Designing a minibinder against a clostridial DUF523 domain-containing protein

The target is a DUF523 domain-containing protein from Clostridia.

Target sequence: MRIAASACLAGRACRYDGKAKPSVEIARRLAAGEEILLICPECLGGLEIPREPSELTGTGKAVLQGQARVVGRDGADRTAQFLAGAQQALAQLKEAGIKKVYLKSKSPSCGVGKIYDGTFTGTLTAGNGVAAELFLQNGIEAVCIDE

Starting minibinder: QRRRRRIRRALRRVMQQFDPDDAERAILEELMNVLEKIDDDMSDEEVVAAFADFIVREARDGMEGEDLFWIFIYFAQEVLKEFREEEERELQ

Here is the predicted structure of the unmutated complex.
Amino acid sequence: MRIAASACLAGRACRYDGKAKPSVEIARRLAAGEEILLICPECLGGLEIPREPSELTGTGKAVLQGQARVVGRDGADRTAQFLAGAQQALAQLKEAGIKKVYLKSKSPSCGVGKIYDGTFTGTLTAGNGVAAELFLQNGIEAVCIDE
Amino acid sequence: QRRRRRIRRALRRVMQQFDPDDAERAILEELMNVLEKIDDDMSDEEVVAAFADFIVREARDGMEGEDLFWIFIYFAQEVLKEFREEEERELQ
């Protein structure tokens, strides 16, 4: 296996709303016979499907440093689950020798470069999701392909 | 015409492997109708792109949608195997 991808991009209905977000690029690679490691950091962290959407009160970096939180629209603090899921996903990537991962954009776990700002108003801010930031800090290239 | 026969052989293996239900079978037949219009001159990459576009458009939300996604991926892989095996025979 040479790459990994967010599982929702390969048709898994693991998003917070119980839906998938299949990607033409991921489908193309799978159809051509490429093996792709599928990850869902939020599911690995024990979050249910469906679940309330979550946003970060800062960046993924700030969450990793203990300076921000992951909060659901229902007010629940999901920081521990996001952190645990990101670490478990990273462990899988390292075990498989993966250096590149395709991620779902704007996700509080997987967003690269832009994430929602914690106000639940559809407002974007600069930053990475928790898992995306952890992967980048560990030398794994993270690219969003659903924009 | 040769590609049509290859695609049909691959579809039979899909039917055997997954035993799709009536709804899944209807969607597979729709995909088969689209694929039968593919020109013999199209490259394998162009055929894969046609599969990928169809898969994304027809993938359903939920767990049933995930199953259909993987059935189509298997189908695409079997079609490409058929095309390569035919090419190898023609080169001999």

Nothing here was measured: every structure and every effect on binding is a computed prediction.

The first variant combines F69Y and W70F in the binder's fourth helix. In silico, its affinity declines relative to the running best, the starting design. Binder Phe69 lies among the target's Ala10, Gly11, Pro22, Ala27 and Leu30, while its neighbour Trp70 covers target Leu30 and Leu38. The model cannot place the variant reliably, so its new contacts are unknown. A hydroxyl at 69 may be hard to bury in this nonpolar patch, and a smaller ring at 70 may cover it less well.

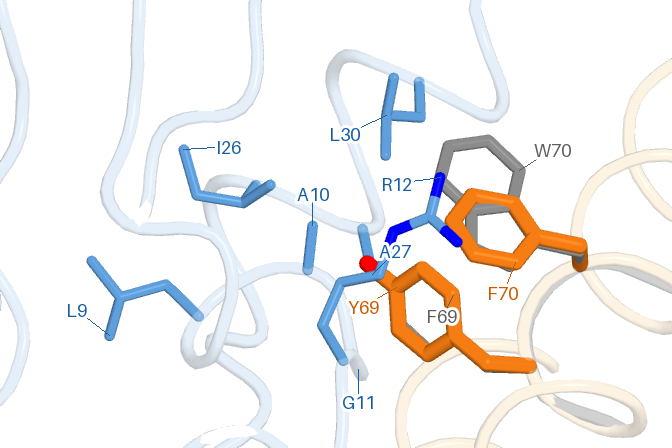
F69Y and W70F near target Ala10, Gly11, Ala27 and Leu30, with old side chains in gray, new ones in orange and target residues in blue. Here and below, any dashes link polar atoms that lie close in one sampled model; the description keeps to bonds found in a majority of the models.

Introducing G65S and L80Y into the binder lowers its predicted affinity for the target. Both positions are in the fourth helix, at the margins of the interface: Gly65 grazes target Gly11, and Leu80 brushes target Ala31 and Ala32. Each edit adds bulk and a hydroxyl, but with the variant's position uncertain, neither can be singled out.

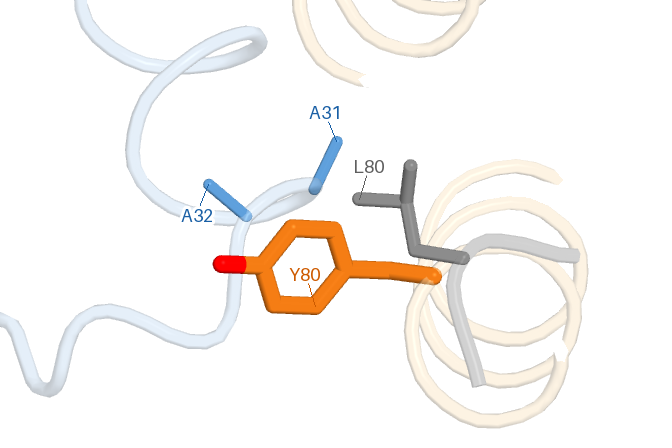
L80Y beside target Ala31 and Ala32.

With A49L and R60S, affinity for the target will probably fall sharply. Neither Ala49, in the binder's third helix, nor Arg60, in the following loop, keeps a steady hold on the target, and the variant has no dependable binding mode. The contacts do not explain the loss.

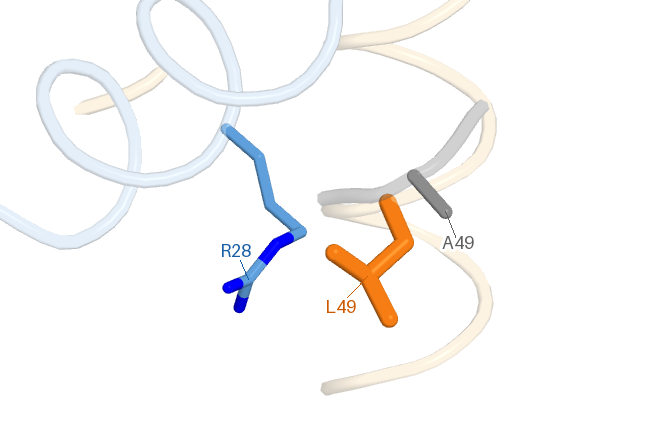
A49L near target Arg28, with the variant overlaid on the earlier design's pose.

According to the structural model, A52M with Q77H greatly decreases binding to the target. Binder Ala52 rests against Ala27 and Arg28 on a target helix, where a methionine may not have room. Binder Gln77 hydrogen-bonds to the backbone of target Leu30 and touches Ala31, and a stiffer histidine might miss that bond. Both explanations are inferences, as no reliable complex emerges.

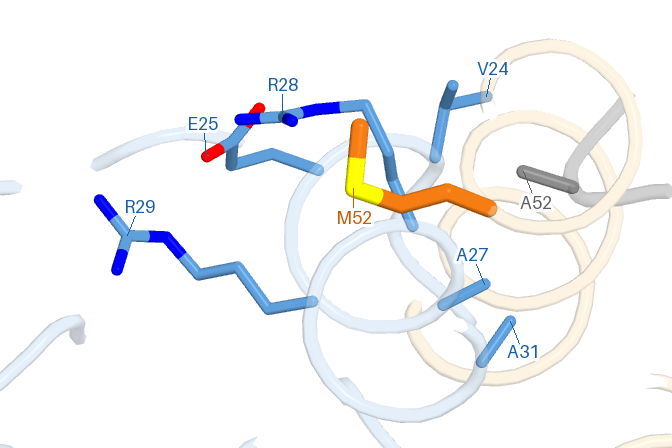
A52M near target Val24, Ala27, Arg28 and Ala31, with the variant overlaid on the earlier design's pose.

The pairing of E66W and F69V is likely a major setback. Binder Glu66 lies along the target loop at Gly11 and Arg12 and forms a salt bridge with the arginine, which tryptophan cannot do. Valine at 69 offers far less surface than the ring it replaces. The model no longer settles on a placement, and either loss could be responsible.

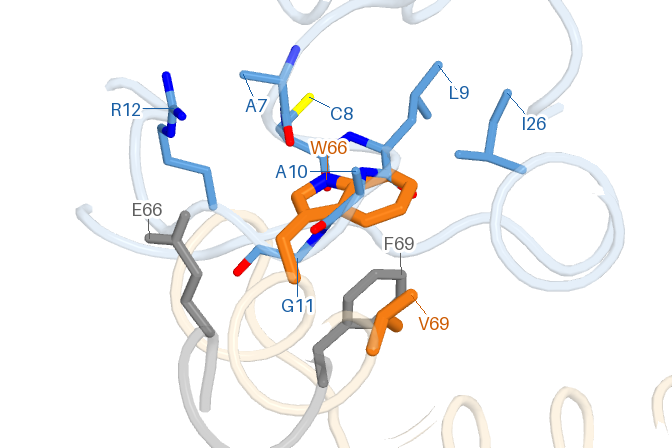
E66W and F69V near target Ala10, Gly11 and Arg12, with the variant overlaid on the earlier design's pose.

In silico, the Q77Y and L80M variant's affinity drops far below that of the running best. Tyrosine is much bulkier than Gln77 and may be unable to reproduce its bond to the target's Leu30 backbone, while methionine replaces a leucine that only skims the target. The variant docks too uncertainly to tell the edits apart.

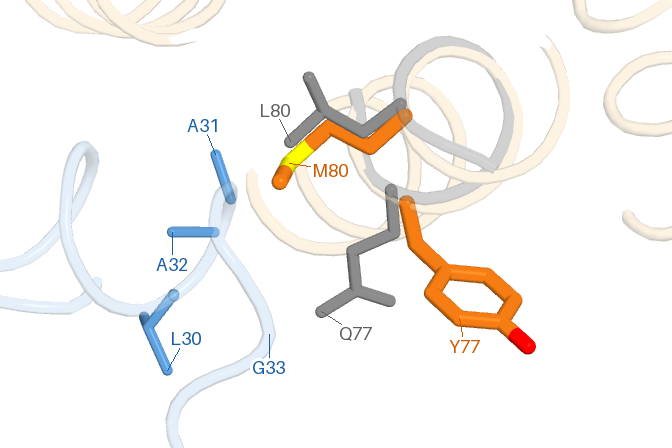
Q77Y and L80M near target Leu30 to Gly33, with the variant overlaid on the earlier design's pose.

Introducing E24V into the binder is predicted to cut its affinity steeply. Glu24 sits in the binder's second helix with no lasting target contact, so contacts cannot account for the result or for the variant's uncertain placement. Valine removes a charge and favors helices less than glutamate does, so the effect may act through the binder's own fold.

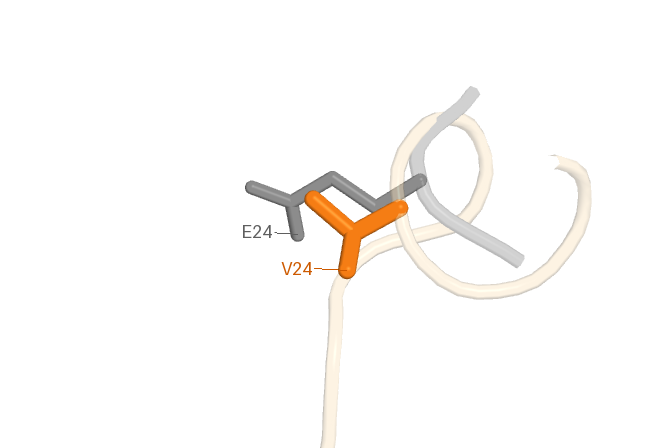
E24V, with the variant overlaid on the earlier design's pose and no target residue close enough to draw.

With V56K and W70I, affinity will probably decrease a great deal. Val56, in the binder's third helix, meets target Pro22, Ser23 and Val24, a mostly nonpolar surface that may suit a charged lysine poorly. Isoleucine at 70 lacks the broad ring that spans target Leu30 and Leu38. The model finds no convincing arrangement for the pair.

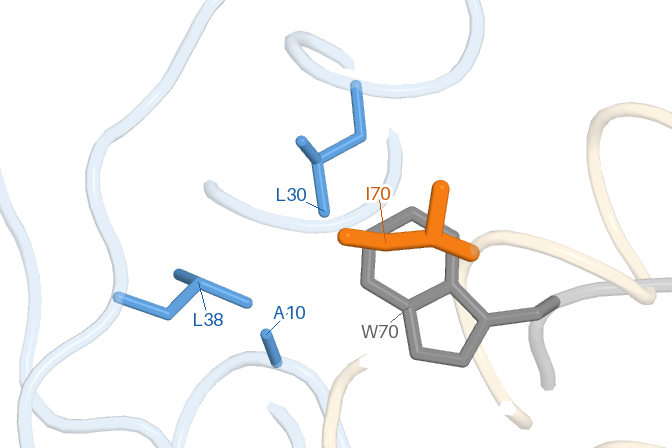
W70I beside target Ala10, Leu30 and Leu38.

According to the structural model, M63K with L80Y increases binding to the target. Lys63, early in the binder's fourth helix, only grazes target Ala13, as the methionine did, but Tyr80 settles against target Ala32. Elsewhere, binder Ala49 and Asp53 engage target Arg28, the aspartate through a salt bridge, and Trp70 reaches target Ala10. Binder Glu66 loses touch with target Gly11, and Phe69 with Ala27 and Leu30. Since L80Y also appeared in a losing variant, its partner edit or the combination seems to matter. Both edits are carried forward.

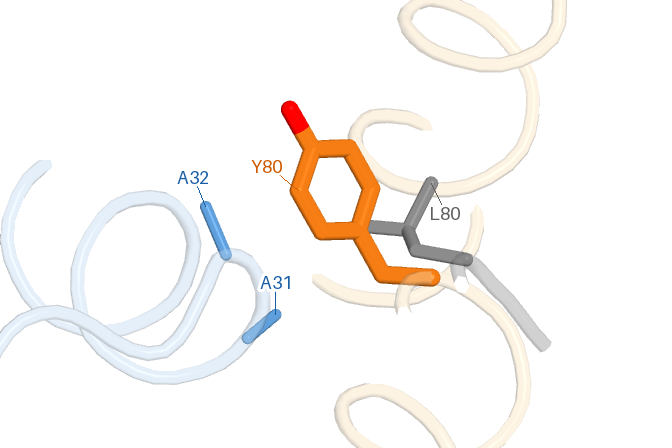
L80Y next to target Ala31 and Ala32.

Combining W70F and Q77R is likely a large step backward. In the running best, binder Trp70 touches target Ala10, Arg12, Leu30 and Leu38 and hydrogen-bonds to the Ala10 backbone, presumably through the ring NH that phenylalanine lacks. Arginine puts a longer, charged side chain where Gln77 bonds to target Leu30. With no trustworthy model of the complex, the blame cannot be divided.

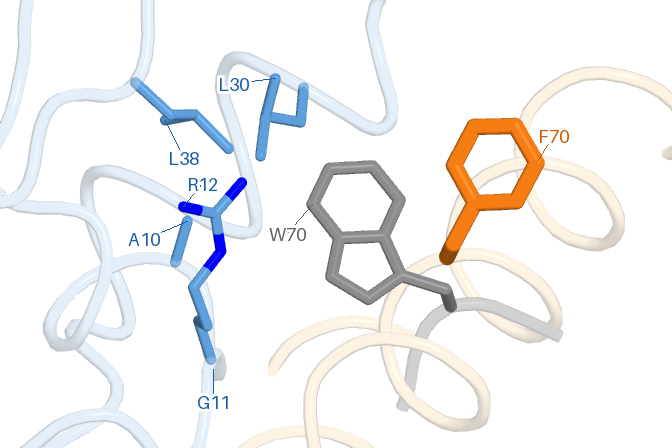
W70F near target Ala10, Arg12, Leu30 and Leu38.

In silico, the V56M and Y80M variant's affinity improves over the running best. Binder Met56 keeps the valine's contacts with target Pro22 and Val24 and adds Ser23, while Met80 gives up the tyrosine's contact with target Ala32 and just brushes Ala31. Binder Phe69 regains target Ala27 and Leu30, which may underlie the gain, and Val48 takes up target Arg28 as Ala49 and Asp53 let go of it. Both edits enter the running best.

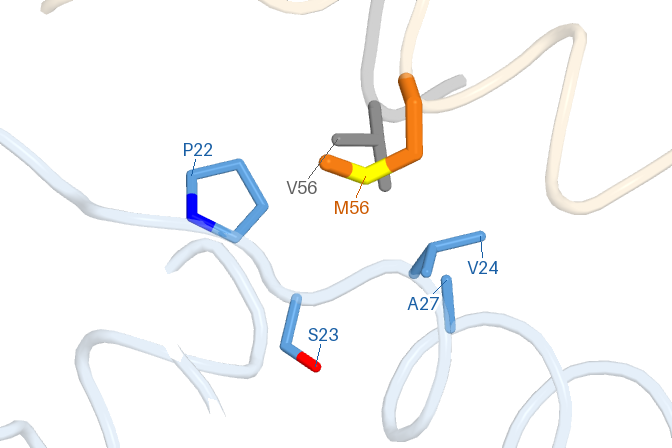
V56M beside target Pro22, Ser23, Val24 and Ala27.

Introducing F69E and I73H into the binder sharply lowers its computed affinity. Phe69 and Ile73 sit a helical turn apart and both press against target Ala27 and Leu30. The variant cannot be placed with confidence, plausibly because burying a carboxylate and a polar ring there costs their bonds to water and offers little in return.

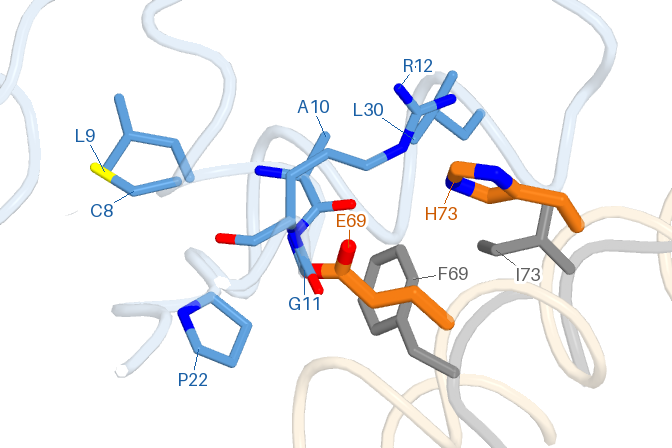
F69E and I73H near target Ala10, Gly11, Pro22 and Leu30, with the variant overlaid on the earlier design's pose.

With M56V, which restores the original residue, affinity will probably increase. Binder Val56 holds target Pro22 and Val24 and drops the methionine's contact with Ser23, so more contact is not necessarily better. A compact, less flexible side chain may simply fit this spot more readily. The reversion is kept, and it points to Y80M as the useful half of the earlier pair.

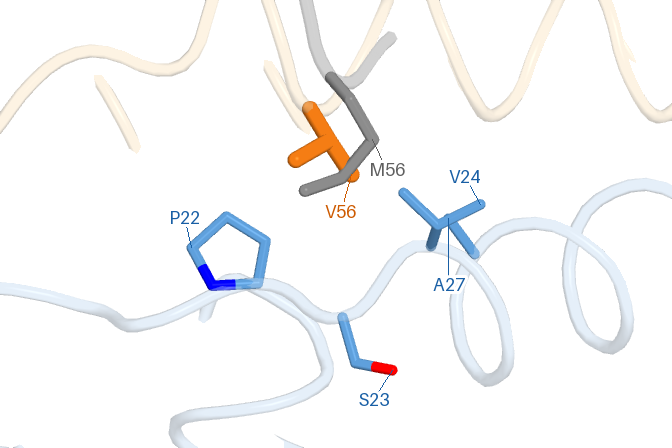
M56V beside target Pro22, Ser23, Val24 and Ala27.

According to the structural model, Q77R alone leaves binding about where it was. Binder Arg77 preserves the bond to the target's Leu30 backbone, adds one to the Glu34 backbone and touches Gly33 in place of Ala31, while binder Ile73 slips off target Ala27. The running best keeps Gln77. This tolerance suggests that W70F drove the earlier loss when the two were paired, although position 80 differed then.

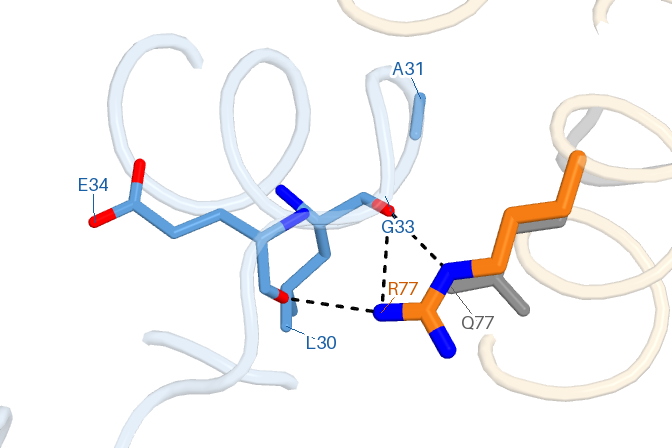
Q77R near target Leu30, Ala31, Gly33 and Glu34.

A59Y together with Q77R is likely a setback. Ala59, in a binder loop, touches target Pro22, and tyrosine extends this to Ala20 and hydrogen-bonds to the Gly11 backbone. Binder Arg77 again bonds to the backbone of target Leu30 and Glu34. However, binder Asp61 loses its packing with target Lys19, Glu66 its bond to the Ala13 backbone, and Trp70 its contact with Arg12, as though the larger ring disturbs the fit along the target's loops.

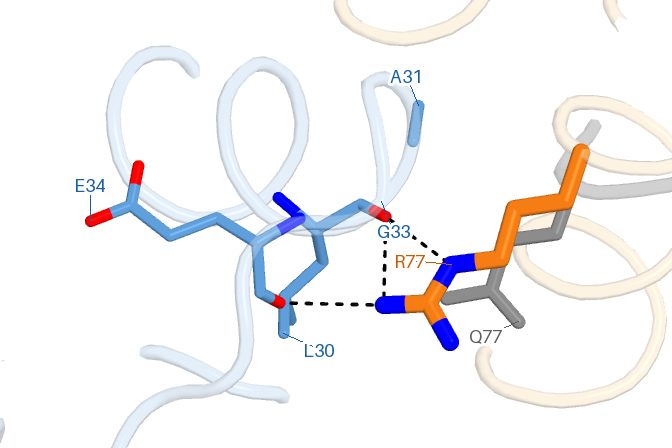
Q77R beside target Leu30, Ala31, Gly33 and Glu34.

In silico, the affinity of the variant with only A59Y declines relative to the running best. Binder Tyr59 again touches target Ala20 and Pro22, this time hydrogen-bonding to the Ala20 backbone. The added contacts do not explain the decline, but tyrosine fares worse with or without Arg77, and Ala59 stays.

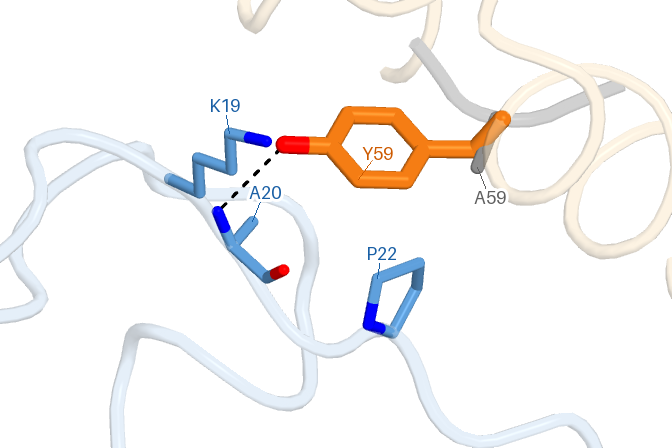
A59Y near target Lys19, Ala20 and Pro22.

The best design overall is the one reached with M56V. It differs from the start only by M63K and L80M, both at the rim of the interface, and is predicted to bind far better, with a confidently modelled interface.

Final minibinder: QRRRRRIRRALRRVMQQFDPDDAERAILEELMNVLEKIDDDMSDEEVVAAFADFIVREARDGKEGEDLFWIFIYFAQEVMKEFREEEERELQ

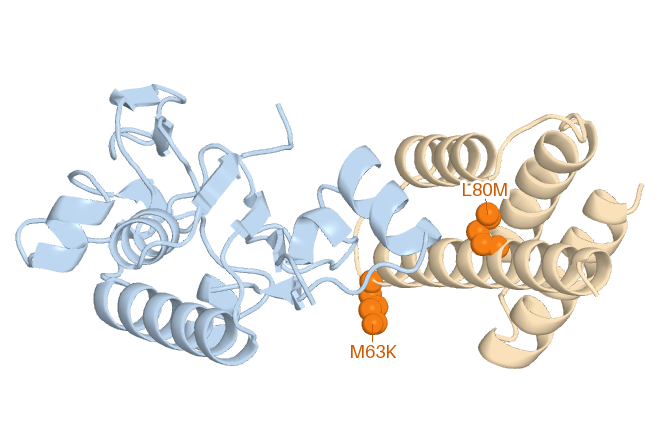
The final complex, with the target in pale blue, the binder in pale orange and side chains that differ from the start as orange spheres.

The predictions favor a binder that covers the target's nonpolar patch around Ala10, Pro22, Ala27, Leu30 and Leu38 with large hydrophobic side chains: Phe69, Ile73 and Trp70, which also bonds to the target's Ala10 backbone. Small nonpolar residues complete the fit, with binder Val48, Ala52 and Ala76 against the target helix, and Val56 and Ala59 at target Pro22. Around this core, the favored design has acidic Asp61 and Glu66 pairing with target Lys19 and Arg12, a flexible hydrogen-bond donor at 77 (glutamine or arginine) for the target's Leu30 backbone, and Lys63 and Met80 at the edges.

The predictions argue against methionine in place of Val56, tyrosine at 59, and valine in place of the binder's Glu24, even though it lies outside the interface. They also discourage shrinking the aromatics at 69 and 70, putting polar groups at 69 or 73, enlarging Ala52 and removing the charge at 66, though these changes were only tried in pairs.